Reading the interface of a minibinder against a BMERB domain

The surface covered by the binder is largely helical, with exposed hydrophobic side chains bordered by charged ones. It belongs to a BMERB domain-containing protein from Spiruromorpha, and the binder is a 64-residue pair of helices joined by a loop. All structures and binding outcomes here are computed, and none has been tested by experiment.

Target sequence: MQRELEEIEVRKSEVEAVAGDLEKRLRIDAENVWILEQWLLYVEEMNQLKQRENELKLQVREFEVNEEYRNLQQKLKEIQCADANTDATNSESEKSILTRTLAVVEERDALQQQLKEIKERAREHATTEPATLIRLKGASYHNFEPVFI

Starting binder: QTFRELFREFVELHMAKWRVWRKGERVGPGSPEAKEFEKELDSLQKLIKEVGARLEELAERAQQ

Backbone model:
């Protein structure tokens, strides 16, 4: 997961540089659909990289939260096994552990829902822009002046 | 020149959205600035869809 995040950062930098150059060309040749198409393809790649990055960050957080949950359960078991010896200190520690465990469970559930939503949005986004570009390219095939009859 | 004007507007809207998007990437999630950028992105996306639909209609008529 960390290696993929590093690869995403490298690719984002590469895509941003190319998109910047295409943006400058669009400012000069603002009616060029082919430059617009190339620029939008790189912008779309940035959006896809962002979605993948968010998914990976949530997965890393989910792993961390699951590890914390396991550690809290182990600590709770240890206190419950030793409960007969030190009542007041263990009671406050047990309440602290249970309170933190509730927060961790709530965060875990939210992360799982967020991961599900991100995957659904990535599919929806991928299908929206190409139809517009296809129709605009059809109109721009008249790069030469109309023929008079 | 309605097609040229709409196409230029389409390009400018996409460039504006890209710039707002880049600013949002630099500001970290959850800040008040990030929330304002998200609202701005949503507004720009609505305008892009509206102008895009008009461009598609004009382009389809020109091919017929």
């Amino acid at each position: 997961m960390q290696r993929e995040l590093e690869e995403i950062e490298v690719r984002k930098s590469e895509v941003e540089a190319v998109a910047g150059d295409l943006e400058k060309r669009l400012r000069i040749d603002a009616e060029n659909v082919w430059i617009l198409e190339q620029w939008l393809l790189y912008v779309e790649e940035m959006n896809q990289l962002k979605q993948r990055e968010n998914e990976l960050k949530l997965q890393v957080r989910e792993f961390e939260v699951n590890e914390e949950y396991r550690n809290l359960q182990q600590k709770l078991k240890e206190i419950q096994c030793a409960d007969a010896n030190t009542d007041a200190t263990n009671s406050e520690s047990e309440k602290s552990i249970l309170t933190r465990t509730l927060a961790v469970v709530e965060e875990r559930d939210a992360l799982q829902q967020q991961l599900k939503e991100i995957k659904e949005r990535a599919r929806e986004h991928a299908t929206t822009e190409p139809a517009t570009l296809i129709r605009l390219k059809g109109a721009s095939y008249h790069n030469f002046e109309p023929v008079f009859i | 020149q309605t097609f040229r004007e709409l196409f230029r507007e389409f390009v400018e809207l996409h460039m504006a959205k890209w710039r707002v998007w880049r600013k949002g990437e630099r500001v970290g999630p959850g800040s008040p600035e990030a929330k304002e950028f998200e609202k701005e992105l949503d507004s720009l996306q609505k305008l892009i869809k509206e102008v895009g639909a008009r461009l598609e209609e004009l382009a389809e008529r020109a091919q017929q």

Each candidate carries substitutions in the baseline, the best binder so far, and is compared with it.

What do V11I, L55M and A59V do together? Predicted affinity decreases sharply. In the baseline, binder V11 rests against target L26 and L36, and binder L55 against target L136, while position 59 only grazes the target. The substitutions keep these sites hydrophobic, yet no reliable bound structure emerges, so the cause cannot be traced.

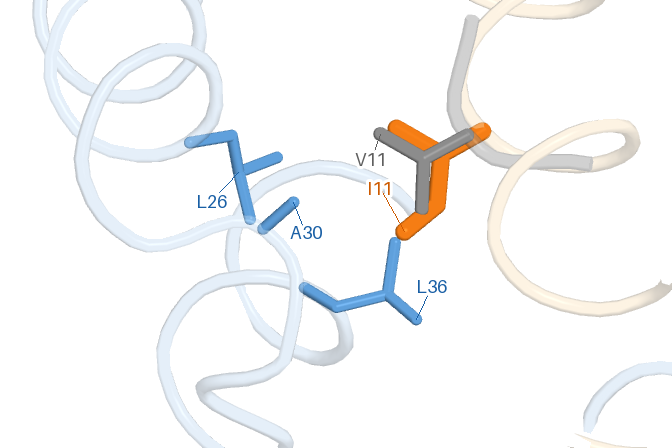
V11I beside target L26, A30 and L36, with the old side chain gray, the new one orange and target residues blue. Only one of the repeated predictions is pictured each time, with dashes for its possible hydrogen bonds; some don't hold up in repeat predictions, and the text doesn't count them.

How does L55V fare with A59L? The pair is disfavored by the calculation. Valine shortens the side chain that meets target L136, and leucine adds bulk near target R135 and A139. Both are β-branching or size changes that could disturb the fit, but the modelled placement is too uncertain to tell.

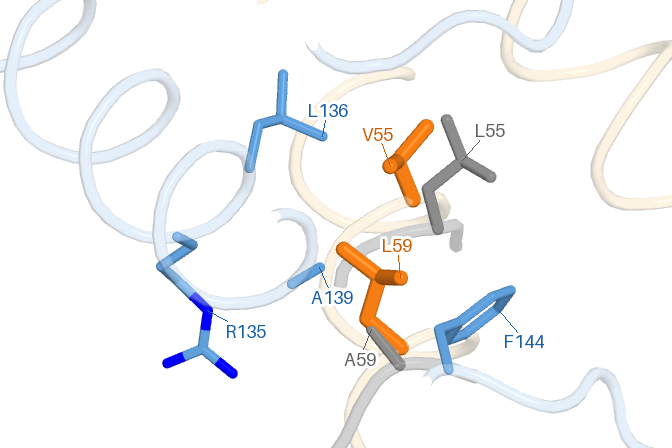
A59L and L55V near target R135, L136, A139 and F144.

What follows from F7R, W18H and L55I? Computed binding goes down steeply, with no dependable placement. Binder F7 lies among target V33, L36 and L136, and binder W18 covers target W39, V43 and M46. A charge and a smaller polar ring probably suit these oily patches poorly, though the reshaping at position 55 may contribute.

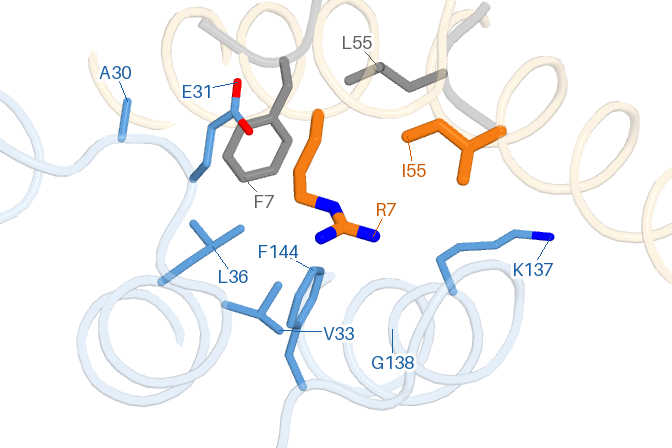
F7R and L55I with target residues including V33, L36 and F144.

What about M15I, W21D and E56D? The modelled interaction gets much weaker, and the binder's position is unresolved. In the baseline, its M15 nestles against target L26 and W39, its W21 covers target M46 and K50, and its E56 engages target T132 and R135. Each replacement has less reach, so any could be responsible.

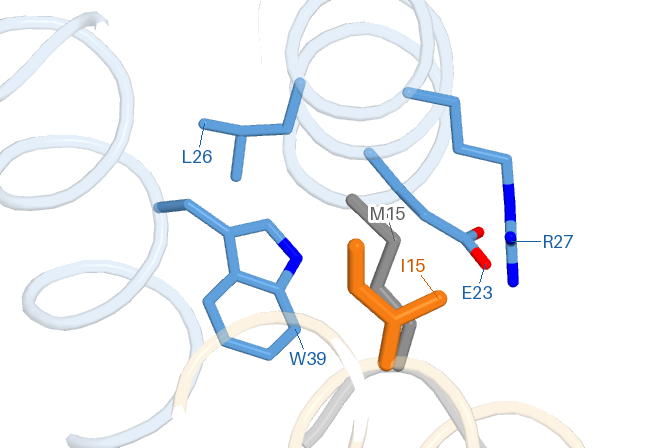
M15I among target E23, L26, R27 and W39.

How do H14F, L55D and E56N compare with the baseline? They are strongly disfavored by the calculation. No trustworthy complex results. Phenylalanine seems chemically reasonable beside target W39 and L40, but aspartate puts charge where leucine met target L136, and asparagine cannot form a salt bridge with target R135. Their effects cannot be separated.

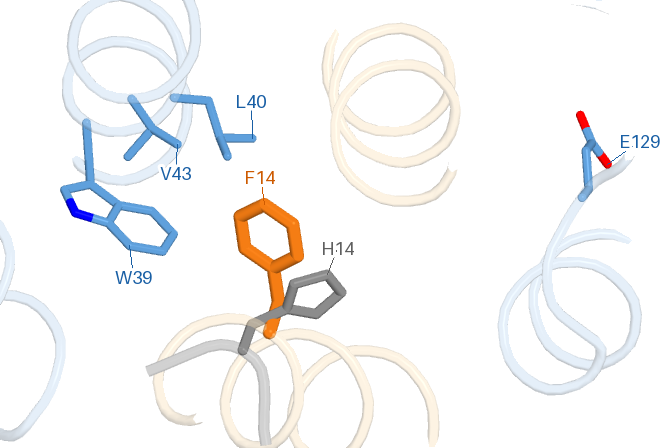
H14F near target W39, L40, V43 and E129.

What is the effect of W18M with R19D? They are expected to reduce affinity. Methionine still touches target W39 and V43 but loses M46. Aspartate removes a positive charge near target R27 without finding a partner, and binder R22 loses its salt bridge to target E16. The reduced hydrophobic coverage plausibly outweighs any relief of repulsion.

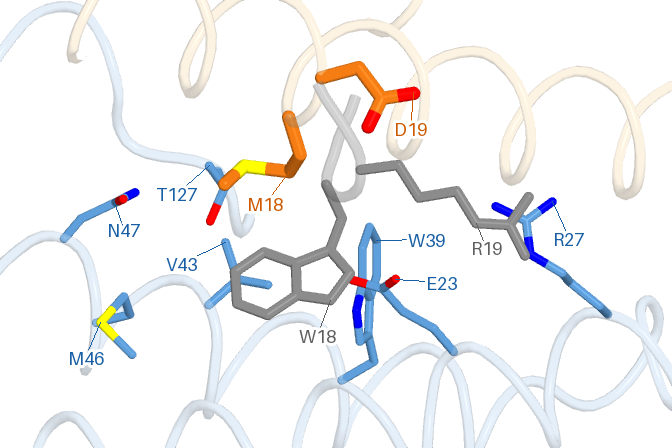
W18M and R19D with target residues including R27, W39, V43 and M46.

Where do V11L, E56T and Q63N lead? Predicted affinity decreases greatly. Leucine enlarges the side chain facing target L26 and L36, and threonine removes the charge paired with target R135, while binder position 63 is peripheral. Without a credible bound model, crowding and lost attraction remain guesses.

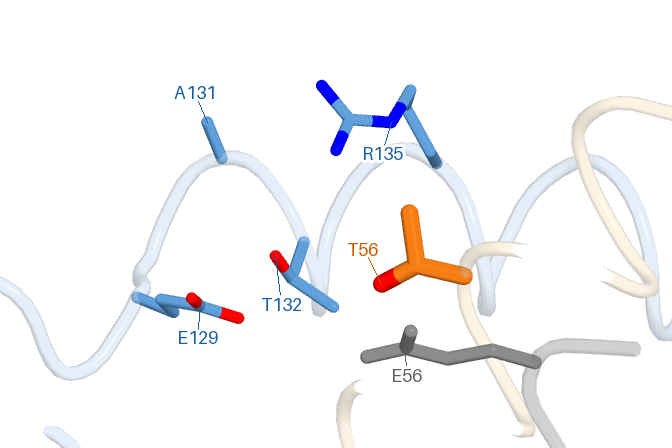
E56T near target E129, A131, T132 and R135.

What happens with E25D and G52E? Computed binding goes up, and both enter the baseline. Binder E25 simply leans on target K50, whereas the shorter aspartate forms salt bridges with target K12 and K50, despite the nearby negative E53. On the second helix, the new E52 reaches target T132, and glutamate generally stabilizes a helix better than glycine. Either substitution could supply the gain.

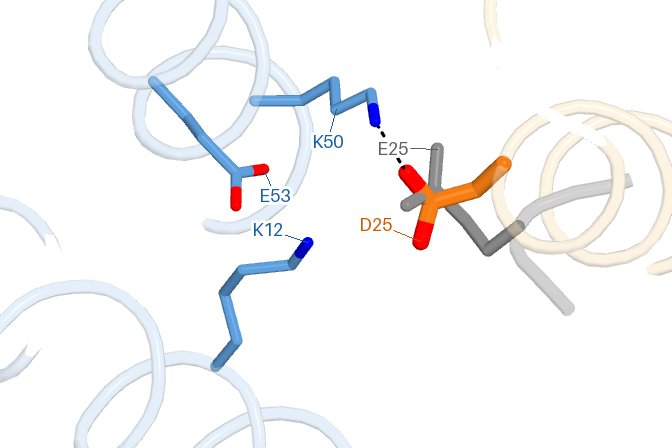
E25D with target K12, K50 and E53.

How does the calculation treat W21F, L41Q and E50A? It favors them, and all are carried forward. Phenylalanine keeps tryptophan's contact with target M46, N47 and K50 but gives up the hydrogen bond to N47, suggesting that the bond is dispensable. Binder positions 41 and 50 make no lasting contact before or after, and binder P29 now meets target N54. These small shifts do not clearly explain the gain.

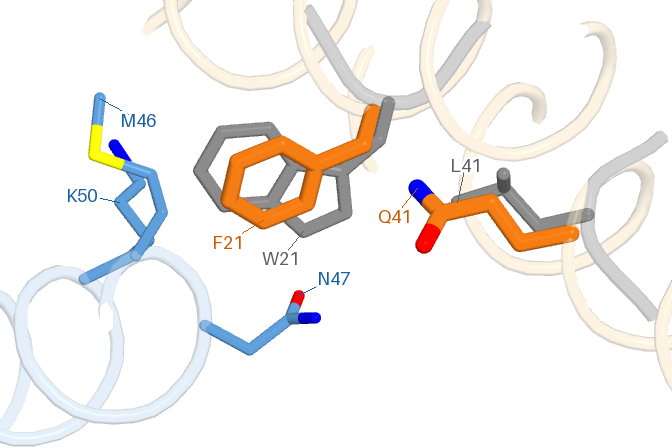
W21F and L41Q, with target M46, N47 and K50.

What do V11A and R22N bring? The modelled interaction gets weaker. Alanine keeps target L36 but no longer reaches L26, and asparagine loses the salt bridge to target E16. Binder R19 gains a salt bridge to target E23, but this apparently does not make up for the losses.

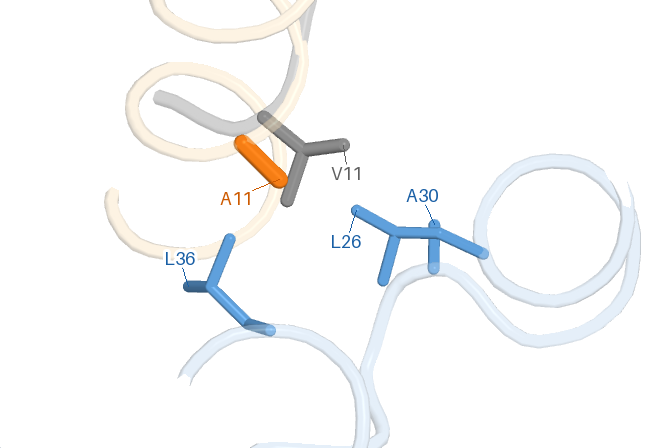
V11A beside target L26, A30 and L36.

What comes of H14W, P29L and E38D? They are expected to enhance affinity, and this candidate becomes the baseline. Tryptophan retains target W39 and L40 and extends to T127. Leucine, in the binder's loop, adds target L58 to the contact with N54. Aspartate turns a simple contact with target R121 into a salt bridge. Each looks helpful, and the gain comes even though binder R22 loses its salt bridge to target E16.

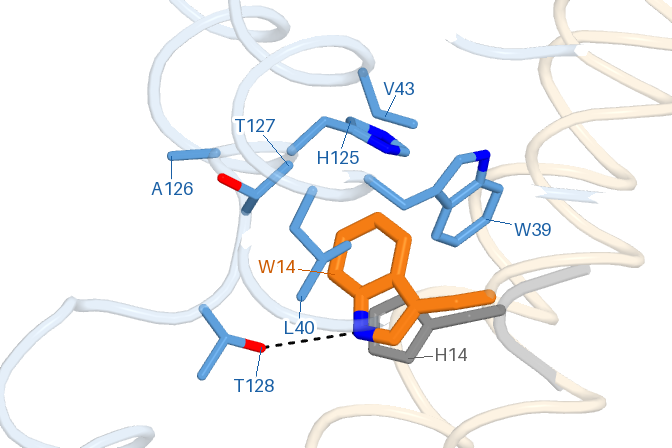
H14W with target residues including W39, L40 and T127.

How do L55E and E60D perform? Computed binding goes far down, and the complex cannot be modelled with confidence. Binder E60 only brushes target R135, so the likelier cause is the charge replacing a leucine that sat against target L136.

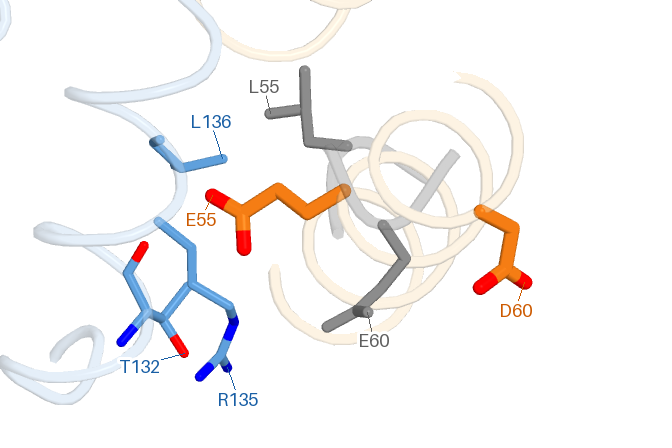
L55E and E60D, laid onto the earlier design's pose, near target T132, R135 and L136.

What results from F10Q with D38I? Predicted affinity decreases markedly. Binder F10 fits against target L36 and T128, but glutamine hardly reaches L36. Isoleucine forfeits the salt bridge to target R121. The binder shifts, its F3 leaving target L136 and A139, which suggests that one or both original residues help hold it in place.

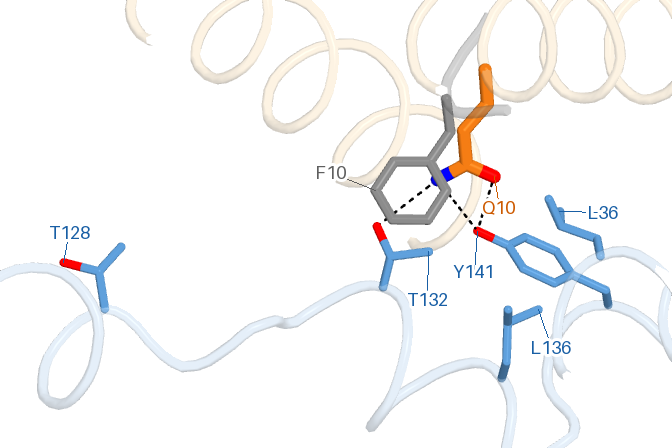
F10Q with target L36, T128, T132, L136 and Y141.

What difference do R19F, L29Y and E56S make? Computed binding stays about level, and the baseline is kept. Phenylalanine finds no partner, tyrosine adds target I118 to N54 and L58, and serine gives up the hydrogen bond to target T132 and the salt bridge to R135. Gains and losses may cancel, but binder E56 does not appear indispensable.

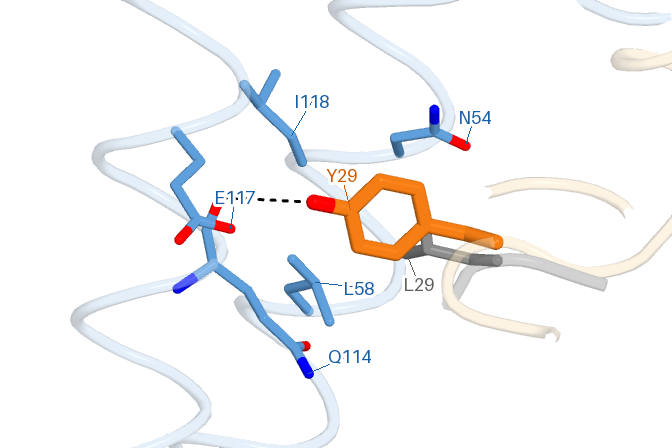
L29Y with target N54, L58, Q114, E117 and I118.

And R19W with D38E? Predicted affinity is essentially unchanged, so neither is adopted. Tryptophan ends the like-charge proximity to target R27 but makes no stable contact. Glutamate still touches target R121 without the salt bridge. Perhaps the effects offset, or perhaps neither matters much.

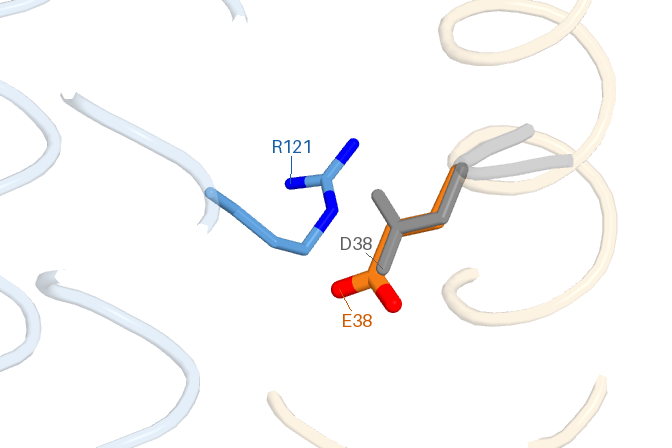
D38E beside target R121.

How does the binder respond to F7E, A59V and E60A? The modelled interaction gets weaker. Binder F7 lies against target E31, V33 and L36, and glutamate abandons these for target L136. Positions 59 and 60 have little contact either way, so losing the aromatic ring is the most plausible explanation.

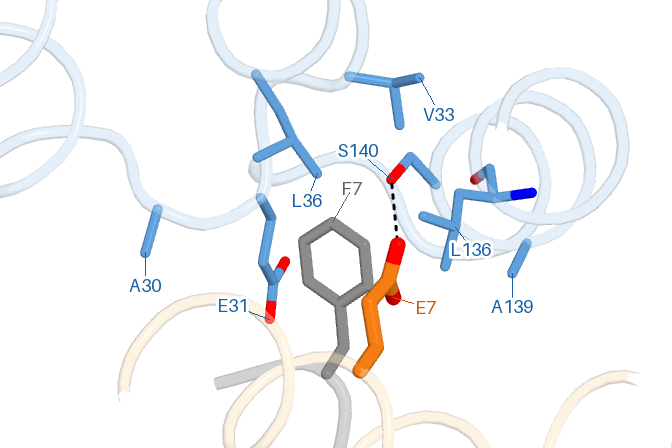
F7E with target residues including E31, V33, L36 and L136.

What is the outcome of L29E, R54E and L55E? The calculation disfavors them heavily. Binder E29 loses target L58 and scarcely meets N54, while binder position 54 stays out of contact. Binder E55 gains a salt bridge with target R135 but leaves L136, as does binder F3. The new charge pair seems a poor trade for hydrophobic contact.

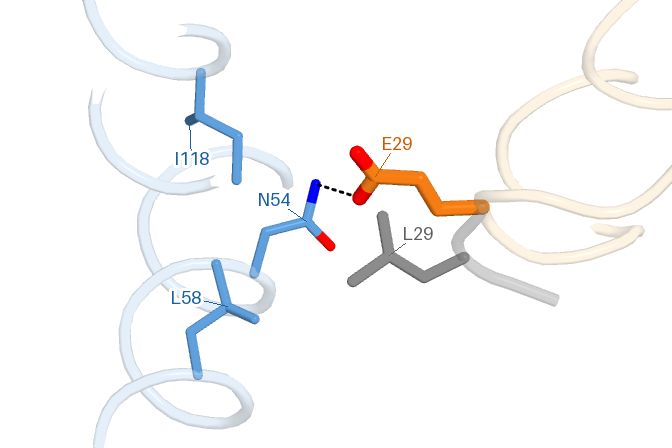
L29E near target N54, L58 and I118.

What do Q1M, W14H and W18M produce? They are expected to reduce affinity. Binder position 1 stays clear of the target. Histidine loses target T127, and M18 keeps target W39, V43 and M46 but loses A19 and a hydrogen bond to E23. Large rings apparently cover this surface better, although the two losses cannot be weighed separately.

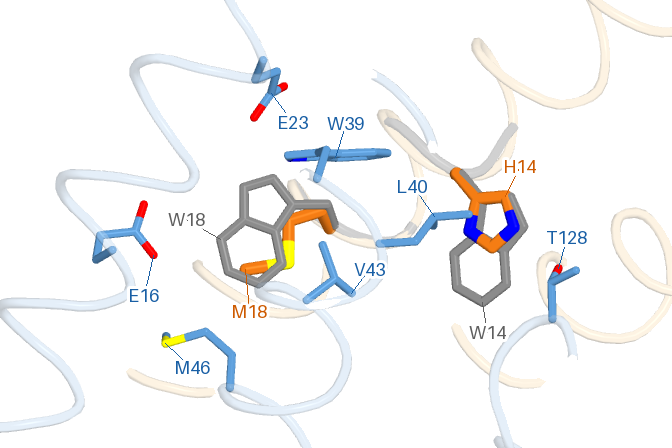
W18M and W14H with target residues including E23, W39, L40, V43 and M46.

The best design overall is the candidate that introduces H14W, P29L and E38D, and it also carries W21F, E25D, L41Q, E50A and G52E. Its interface is modelled with confidence, and its predicted affinity is far above that of the starting binder.

Final binder: QTFRELFREFVELWMAKWRVFRKGDRVGLGSPEAKEFDKEQDSLQKLIKAVEARLEELAERAQQ

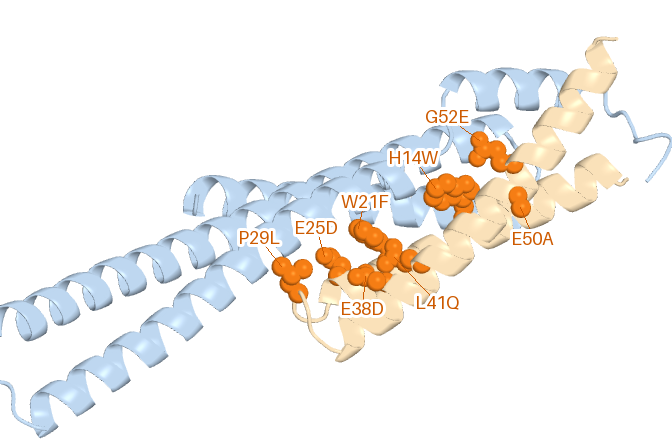
The final complex, with the target pale blue, the binder pale orange and side chains that differ from the start as orange spheres.

Since substitutions always come in groups, the lessons for single positions are inferences. The predictions favor a hydrophobic stripe along the binder's first helix: F3 at target L136 and F144, F7 and F10 around target L36, a mid-sized V11 and a flexible M15 at target L26, large W14 and W18 rings around target W39, and F21 at target M46. They also favor a bulky, uncharged side chain at loop position 29 by target L58, and leucine at 55 against target L136, where every replacement appears in a disfavored candidate.

Around this core, the favored design places aspartates at binder 25, facing target K12 and K50, and at 38, facing target R121, though glutamate appears tolerable at 38. Binder positions 19 and 56 allow some latitude. The predictions argue against putting charge at binder 7, 29 or 55, shrinking the aromatic side chains at 10, 14 or 18, and giving up hydrophobic contact for a salt bridge.